Researcher: The target is a carrier domain-containing protein from Streptomyces.

Target sequence: MTGPRADAELSAVLDVIRGLLPGPVSPWGPERADDPLADLGFDSLRTVRLLVEVETALDVELPQDRVTADTFRTARTLAEAVHETRRAHG

Starting minibinder: PLRYRYEGDNGFSVYFEDGRVFVELKDNGRVLDENIIEEADLSEEDRDALRRFFEREERRRRQ

Here is the predicted structure of the unmutated complex.
């Protein structure tokens, strides 16, 4: 799960998350990739926003078996789900 | 305009009842987190996100 595409996907996911944070979080960058989103203030509604915003920003639709609490645990797990979805679909 | 009801075991349940929207995040049938929001209190951003969520779920049901 490494490479330029995976790095860009994680960066894009982090950017979407930043725009949805309930308050400022500093510093913000790749070091936040493994922070639990619940600890950053993501409730159920904000997580729905994250799903649709990531899908729009990254031009992807996650399959049903990836729309799970585990996928939305961190920025990295979400970026991994995006990467795997793109790999499976070309 | 949001008249959708979606319930899953390992993801989201989103439904409208009595002028409120219920948004639940679930794991193996258990509700891990739940927001209950008056429909009138939804921001434009939240309303748009819920509409887009329902639209994606509608597409999948037809598949």
């Amino acid at each position: 799960m490494t490479g330029p595409r995976a790095d860009a996907e994680l960066s894009a996911v982090l950017d979407v998350i930043r725009g949805l944070l309930p308050g400022p979080v500093s510093p913000w960058g790749p070091e936040r990739a493994d922070d639990p989103l619940a600890d950053l203030g993501f409730d159920s509604l904000r997580t729905v926003r994250l799903l649709v915003e990531v899908e729009t920003a990254l031009d992807v639709e996650l399959p049903q078996d990836r729309v799970t609490a585990d996928t939305f645990r961190t920025a990295r797990t979400l970026a991994e789900a995006v990467h795997e979805t793109r790999r499976a679909h070309g | 305009p949001l008249r959708y009801r979606y319930e899953g075991d390992n993801g989201f349940s989103v439904y409208f009842e009595d002028g409120r929207v219920f948004v639940e995040l679930k794991d193996n049938g258990r509700v891990l987190d739940e927001n209950i929001i008056e429909e009138a209190d939804l921001s434009e951003e939240d309303r748009d996100a819920l509409r887009r969520f329902f639209e994606r779920e509608e597409r999948r049901r037809r598949q």

Modeller: All structures and binding outcomes discussed here are computed predictions, not measurements.

Researcher: How does predicted affinity change with Arg52Glu in the binder?

Modeller: It holds steady, so the starting design remains our template. Glu52, on the binder's helix, still rests against target Val52 but lacks arginine's hydrogen bonds to the target's Val52 backbone and Thr56, and its salt bridge to Glu53. Binder Arg56 picks up the bond to Thr56, which may compensate.

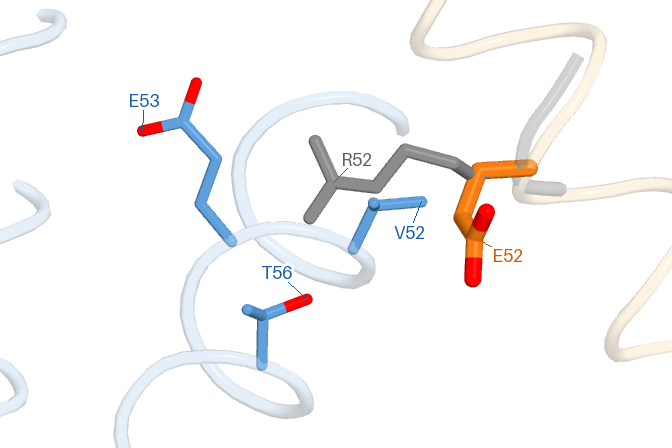
Arg52Glu is shown with the old side chain gray, the new one orange, and target Val52, Glu53 and Thr56 blue. Throughout, dashed lines are the polar contacts of just the one model drawn; the description keeps to bonds found in a majority of the models.

Researcher: Does Phe53Ala/Arg59Ala render the binder less effective?

Modeller: Yes, far less effective in the prediction. On the helix, Ala53 scarcely reaches the hydrophobic patch where phenylalanine covered target Val48 and Leu51, and Ala59 loses the salt bridge to target Glu61. Either loss could be responsible.

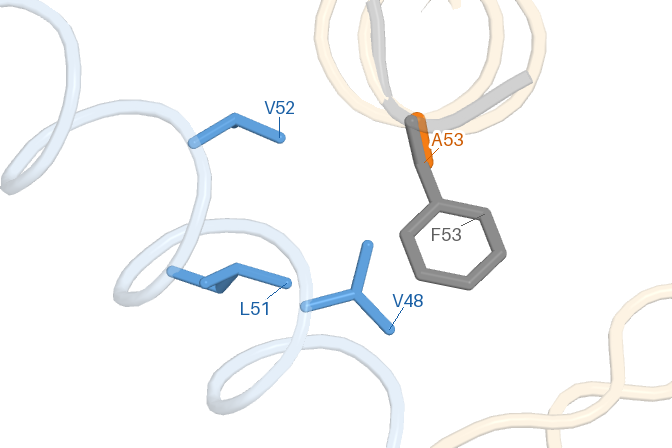
Phe53Ala is shown beside target Val48, Leu51 and Val52.

Researcher: Does Phe53Trp/Arg56Trp improve binding?

Modeller: No, it makes predicted binding worse. Trp53 keeps target Val48 but trades Leu51 for Val52. Trp56 lies against target Val52 and Glu55, without arginine's salt bridge to Glu55 or hydrogen bond to the Leu62 backbone. Such bulky rings, a helical turn apart, may fit this surface poorly.

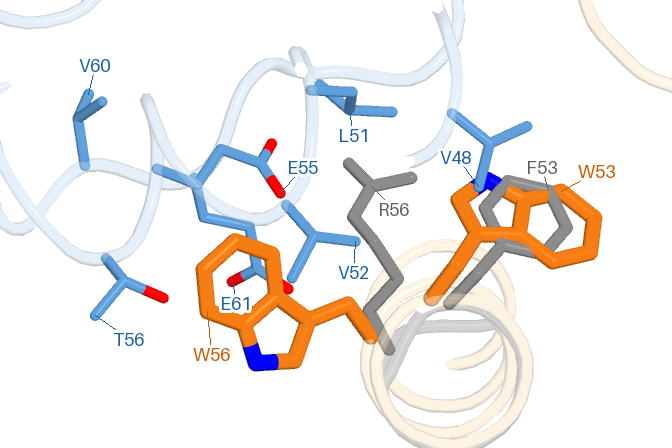
Phe53Trp/Arg56Trp appears with target Val48, Leu51, Val52 and Glu55.

Researcher: Can you tell me whether Asn10Asp/Asp33Asn/Glu57Ala/Arg60Gln improves or worsens binding?

Modeller: It improves predicted binding, and this design becomes the template. In a binder loop, Asp10 now engages target Thr68 and hydrogen-bonds to the Ala69 backbone. On the third strand, Asn33 adds a hydrogen bond to target Ser44 and removes a negative charge beside Asp43. On the helix, Ala57 gives up a faint contact with target Gln64, while Gln60 bonds to the target backbone at Leu62 and Gln64, where arginine bonded to the Gln64 side chain. No single mutation can be credited.

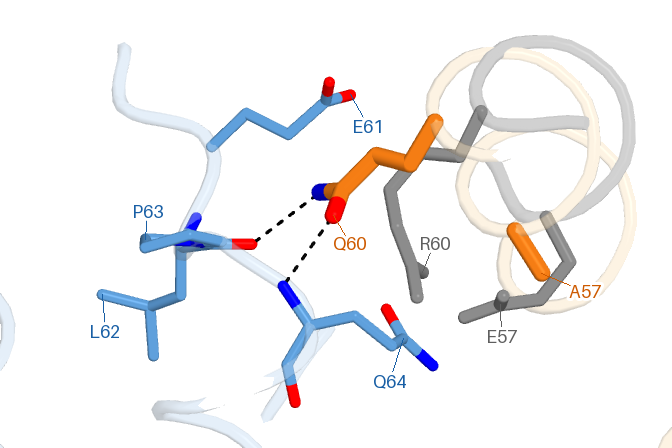
Glu57Ala/Arg60Gln is shown with target Leu62, Pro63 and Gln64.

Researcher: Describe the change in predicted affinity from Tyr6Thr/Asn33Thr/Arg52Leu/Arg59Gln.

Modeller: It falls. On the target side, Gln64 loses its hydrogen bond with the binder's loop tyrosine, Ser44 its bonds with binder position 33, and Val52 and Thr56 theirs with binder position 52. The salt bridge from binder Arg59 to target Glu61 also goes. These polar losses may add up.

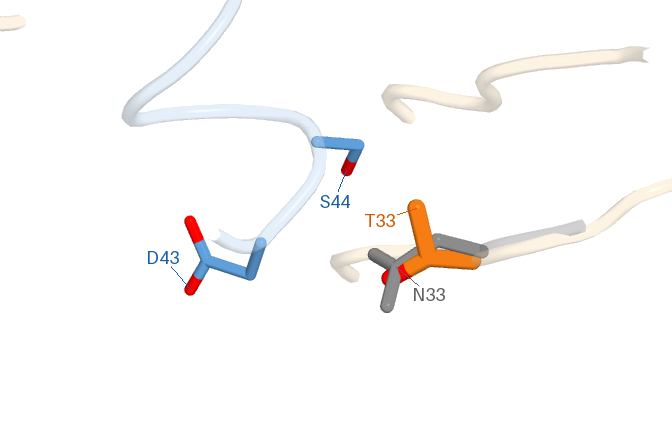
Asn33Thr is shown beside target Asp43 and Ser44.

Researcher: Does Asn33Tyr alone make the binder less effective?

Modeller: Yes, it is predicted to be less effective. Tyrosine leans on target Ala38, abandoning asparagine's contact with Asp43 and hydrogen bonds to Ser44. Binder Asp10 also loses its bond to target Ala69. A compact amide seems to suit this site better than a large ring.

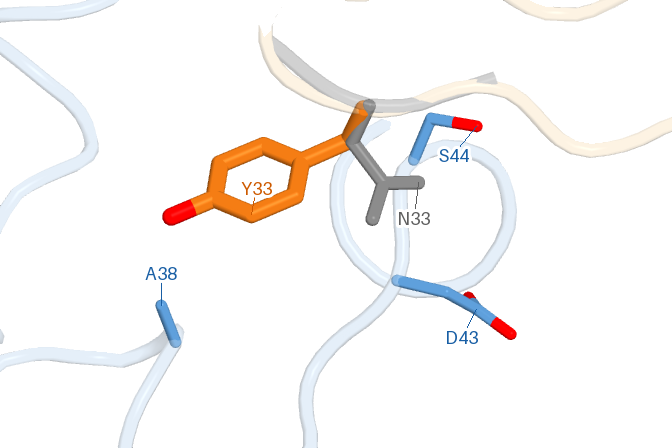
Asn33Tyr appears with target Ala38, Asp43 and Ser44.

Researcher: Does Tyr6Phe/Asp10Asn/Asp27Glu/Asn35Gln improve binding?

Modeller: No, the prediction is roughly neutral, so the template stays. Phe6 touches target Gln64 without tyrosine's hydrogen bond, and Asn10 lets go of target Thr68 and Ala69. Glu27, on the second strand, leaves target Ala69 and sits near the like-charged Asp70. Gln35, on the third, gains a hydrogen bond to the backbone of target Leu45, perhaps offsetting those costs.

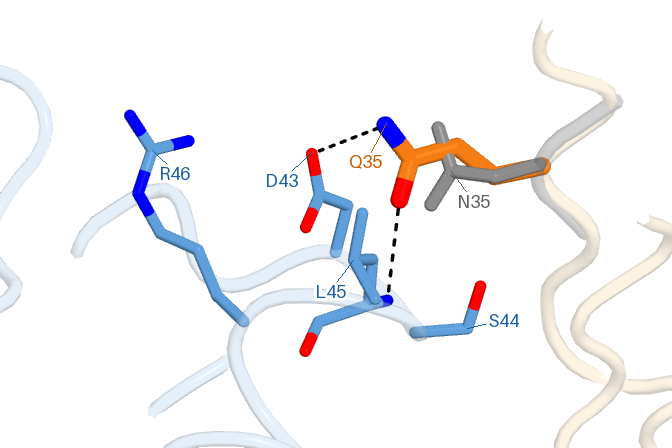
Asn35Gln is shown with target Asp43, Ser44 and Leu45.

Researcher: Does Glu45Ser/Arg59Met improve or worsen binding?

Modeller: It worsens modelled binding. Binder position 45 only grazes target Arg49 with either side chain, whereas uncharged Met59 cannot keep the salt bridge to target Glu61. That loss is a plausible cause, though these helix mutations are not separated.

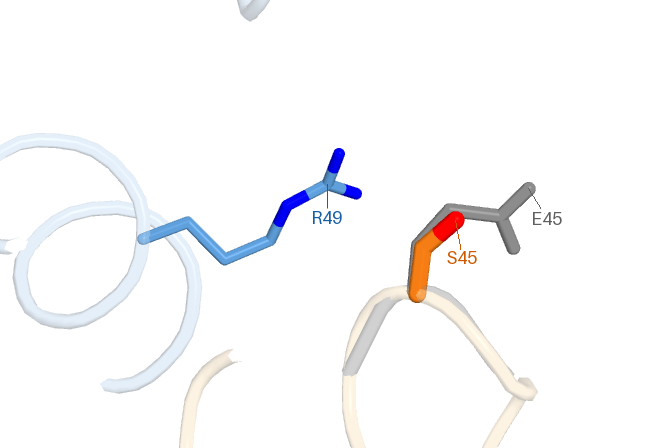
Glu45Ser is shown near target Arg49.

Researcher: What happens to predicted affinity with Asn35Val?

Modeller: It rises, and Val35 joins the template. This strand position loses its side-chain hydrogen bond to target Asp43, but valine nestles against Asp43 and Leu45 and keeps the backbone bond to Ser44. Binder Ile37 drops its contact with that leucine. Valine's preference for strands and its nonpolar surface may explain the gain.

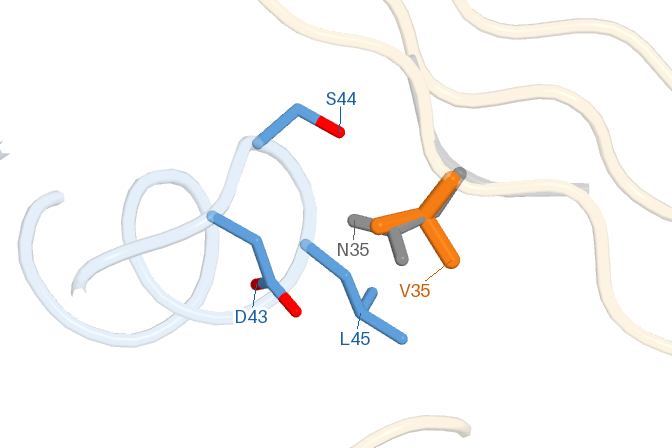
Asn35Val appears beside target Asp43, Ser44 and Leu45.

Researcher: Does Pro1Ser/Arg56Ser render the binder less effective?

Modeller: No, it is predicted to be more effective, and both mutations enter the template. Binder position 1 has no lasting target contact either way. Ser56 hydrogen-bonds to target Glu61, replacing arginine's broad reach across Leu51, Glu55, Glu61, Leu62 and Gln64, salt bridge included. The contacts do not readily explain the gain.

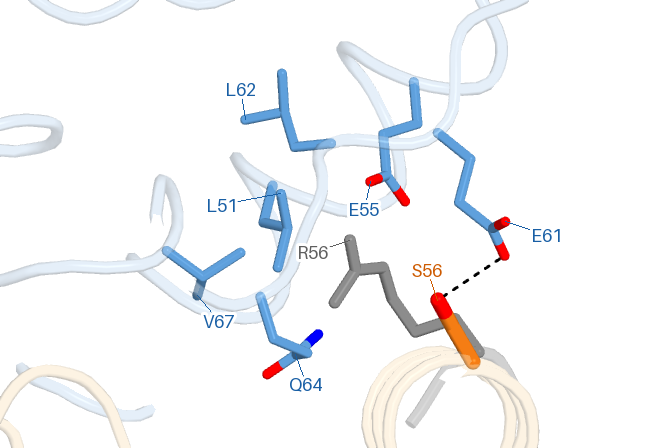
Arg56Ser is shown with target Leu51, Glu55, Glu61, Leu62 and Gln64.

Researcher: Does Glu24Thr/Asp27Tyr/Arg52Val/Phe53Met improve binding?

Modeller: No, computed binding gets worse. On the second strand, binder position 24 still only brushes target Ser44, and position 27 still meets target Ala69. Met53 covers target Val48 and Leu51 as phenylalanine did, though a flexible chain may do so less snugly. Binder Val52 cannot keep the hydrogen bond to target Thr56, and binder Asp10 slips off target Thr68. No one cause stands out.

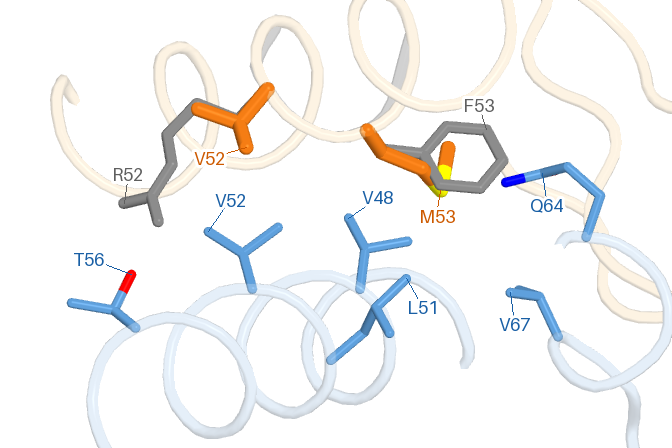
Arg52Val/Phe53Met appears with target Val48, Leu51, Val52 and Thr56.

Researcher: Can you tell me whether Asp10Asn/Leu32Phe/Ala49Leu/Ser56Met improves or worsens binding?

Modeller: It greatly worsens predicted binding. Phe32 on the third strand makes fuller contact with target Ala69, and Leu49 on the helix adds target Val48. However, Asn10 loses the hydrogen bond to the target's Ala69 backbone, Met56 the one to target Glu61, and binder Asn33 the one to the target's Ser44 side chain. Added hydrophobic contact apparently does not compensate.

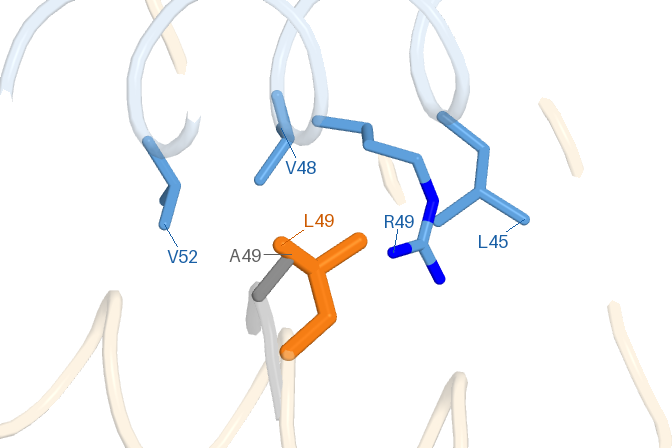
Ala49Leu is shown with target Leu45, Val48, Arg49 and Val52.

Researcher: Describe the change in predicted affinity from Arg52His.

Modeller: It stays about level, and the template keeps arginine. Histidine retains contact with target Val52 but lacks the hydrogen bond to target Thr56, suggesting that this bond contributes little.

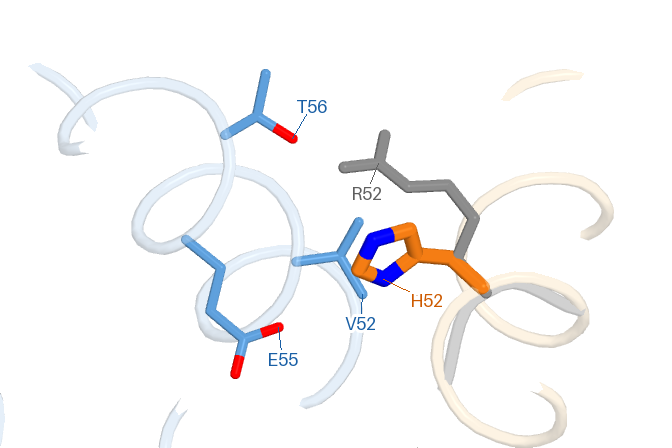
Arg52His is shown near target Val52, Glu55 and Thr56.

Researcher: Does Phe12Val/Val35Leu/Asp46Leu/Arg52Ala make the binder less effective?

Modeller: Yes, it is expected to be far less effective. The binder cannot be placed reliably, so its new contacts are unknown. In the template, Phe12 on the first strand sits among target Thr47, Val48, Val67 and Phe72, and Asp46 on the helix pairs with target Arg49. Removing that ring and charge could be costly, as could the changes beside target Leu45 and Val52 at binder positions 35 and 52.

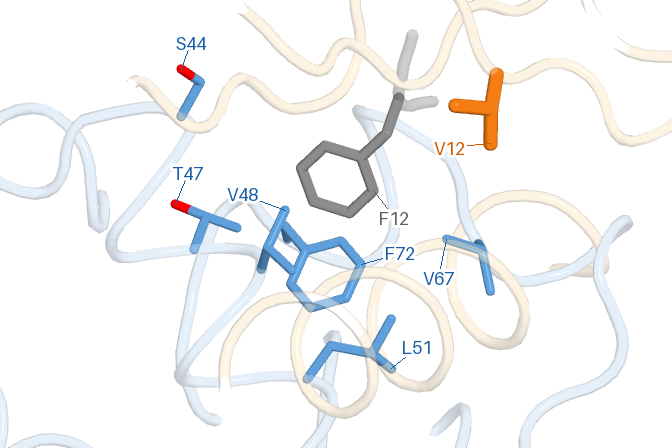
Phe12Val is laid onto the template's pose, among target Thr47, Val48, Val67 and Phe72.

Researcher: Does Asp10Leu improve binding?

Modeller: No, it weakens predicted binding. Leucine merely skims target Val67, Thr68 and Ala69, and its side chain cannot accept the hydrogen bond that aspartate takes from the Ala69 backbone. That bond probably helps anchor the binder's loop.

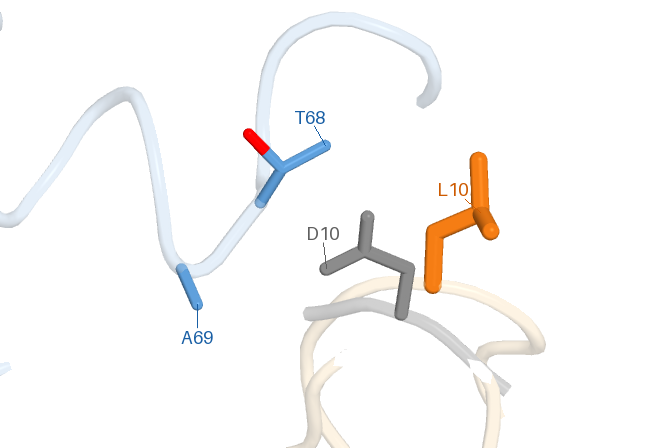
Asp10Leu appears beside target Thr68 and Ala69.

Researcher: Does Asp10Ser/Leu50Lys/Arg52Trp/Phe53Asn improve or worsen binding?

Modeller: It worsens predicted binding sharply, leaving no trustworthy arrangement to read contacts from. The mutations replace the binder's hydrogen-bonding partners for target Ala69 and Thr56, put a charge where Leu50 met target Leu45, and put an amide where Phe53 covered target Val48 and Leu51. A more polar helix face would plausibly suit that hydrophobic patch badly, but the effects cannot be separated.

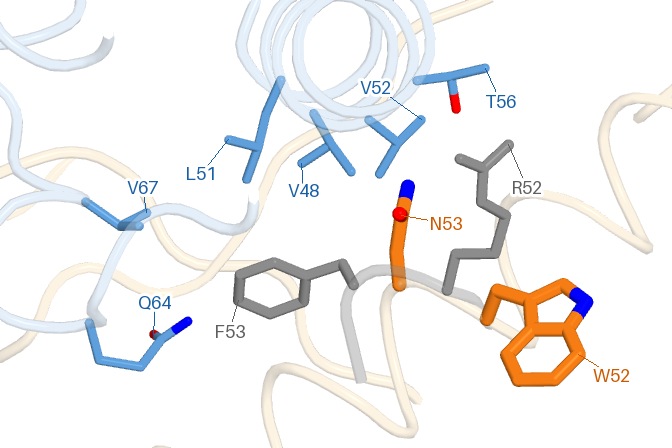
Arg52Trp/Phe53Asn is laid onto the template's pose, with target Val48, Leu51, Val52 and Thr56.

Researcher: Which design is best overall?

Modeller: The current template, carrying Pro1Ser/Asn10Asp/Asp33Asn/Asn35Val/Arg56Ser/Glu57Ala/Arg60Gln. It is predicted to bind far better than the starting design, and its interface is modelled with confidence.

Its sequence: SLRYRYEGDDGFSVYFEDGRVFVELKDNGRVLNEVIIEEADLSEEDRDALRRFFESAERQRRQ

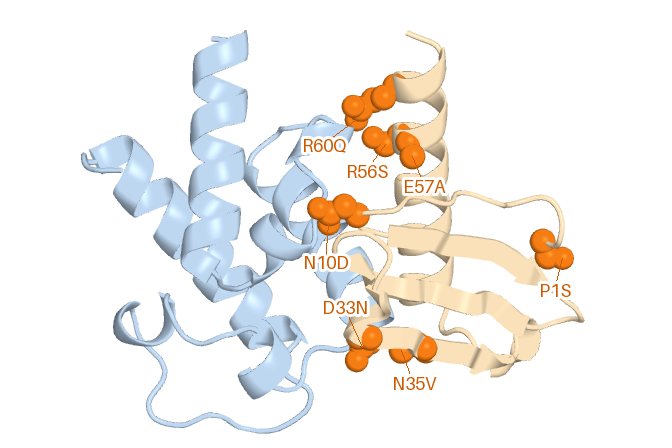
The final complex shows the target in pale blue and the binder in pale orange, with side chains that differ from the start as orange spheres.

Researcher: What does this target want from a binder?

Modeller: The predictions favor a hydrophobic centre, with binder Phe12, Leu50 and Phe53 covering the target surface around Leu45, Val48, Leu51, Val67 and Phe72, although those binder positions change only alongside others. Beside it, binder Val23 and Val35 make backbone hydrogen bonds to target Ser44. Single mutations support valine at binder position 35, a compact amide at 33 for target Ser44, and aspartate at 10 for the target's Ala69 backbone.

Along the helix, the favored design keeps salt bridges from binder Asp46 to target Arg49 and from binder Arg59 to target Glu61, while binder Gln60 bonds to the target backbone at Leu62 and Gln64. A small serine suffices at binder position 56, and position 52 tolerates glutamate or histidine.

The predictions argue against tyrosine at binder position 33 and leucine at 10. Less directly, they discourage replacing either central phenylalanine, making the hydrophobic face polar, or removing the charge at 59.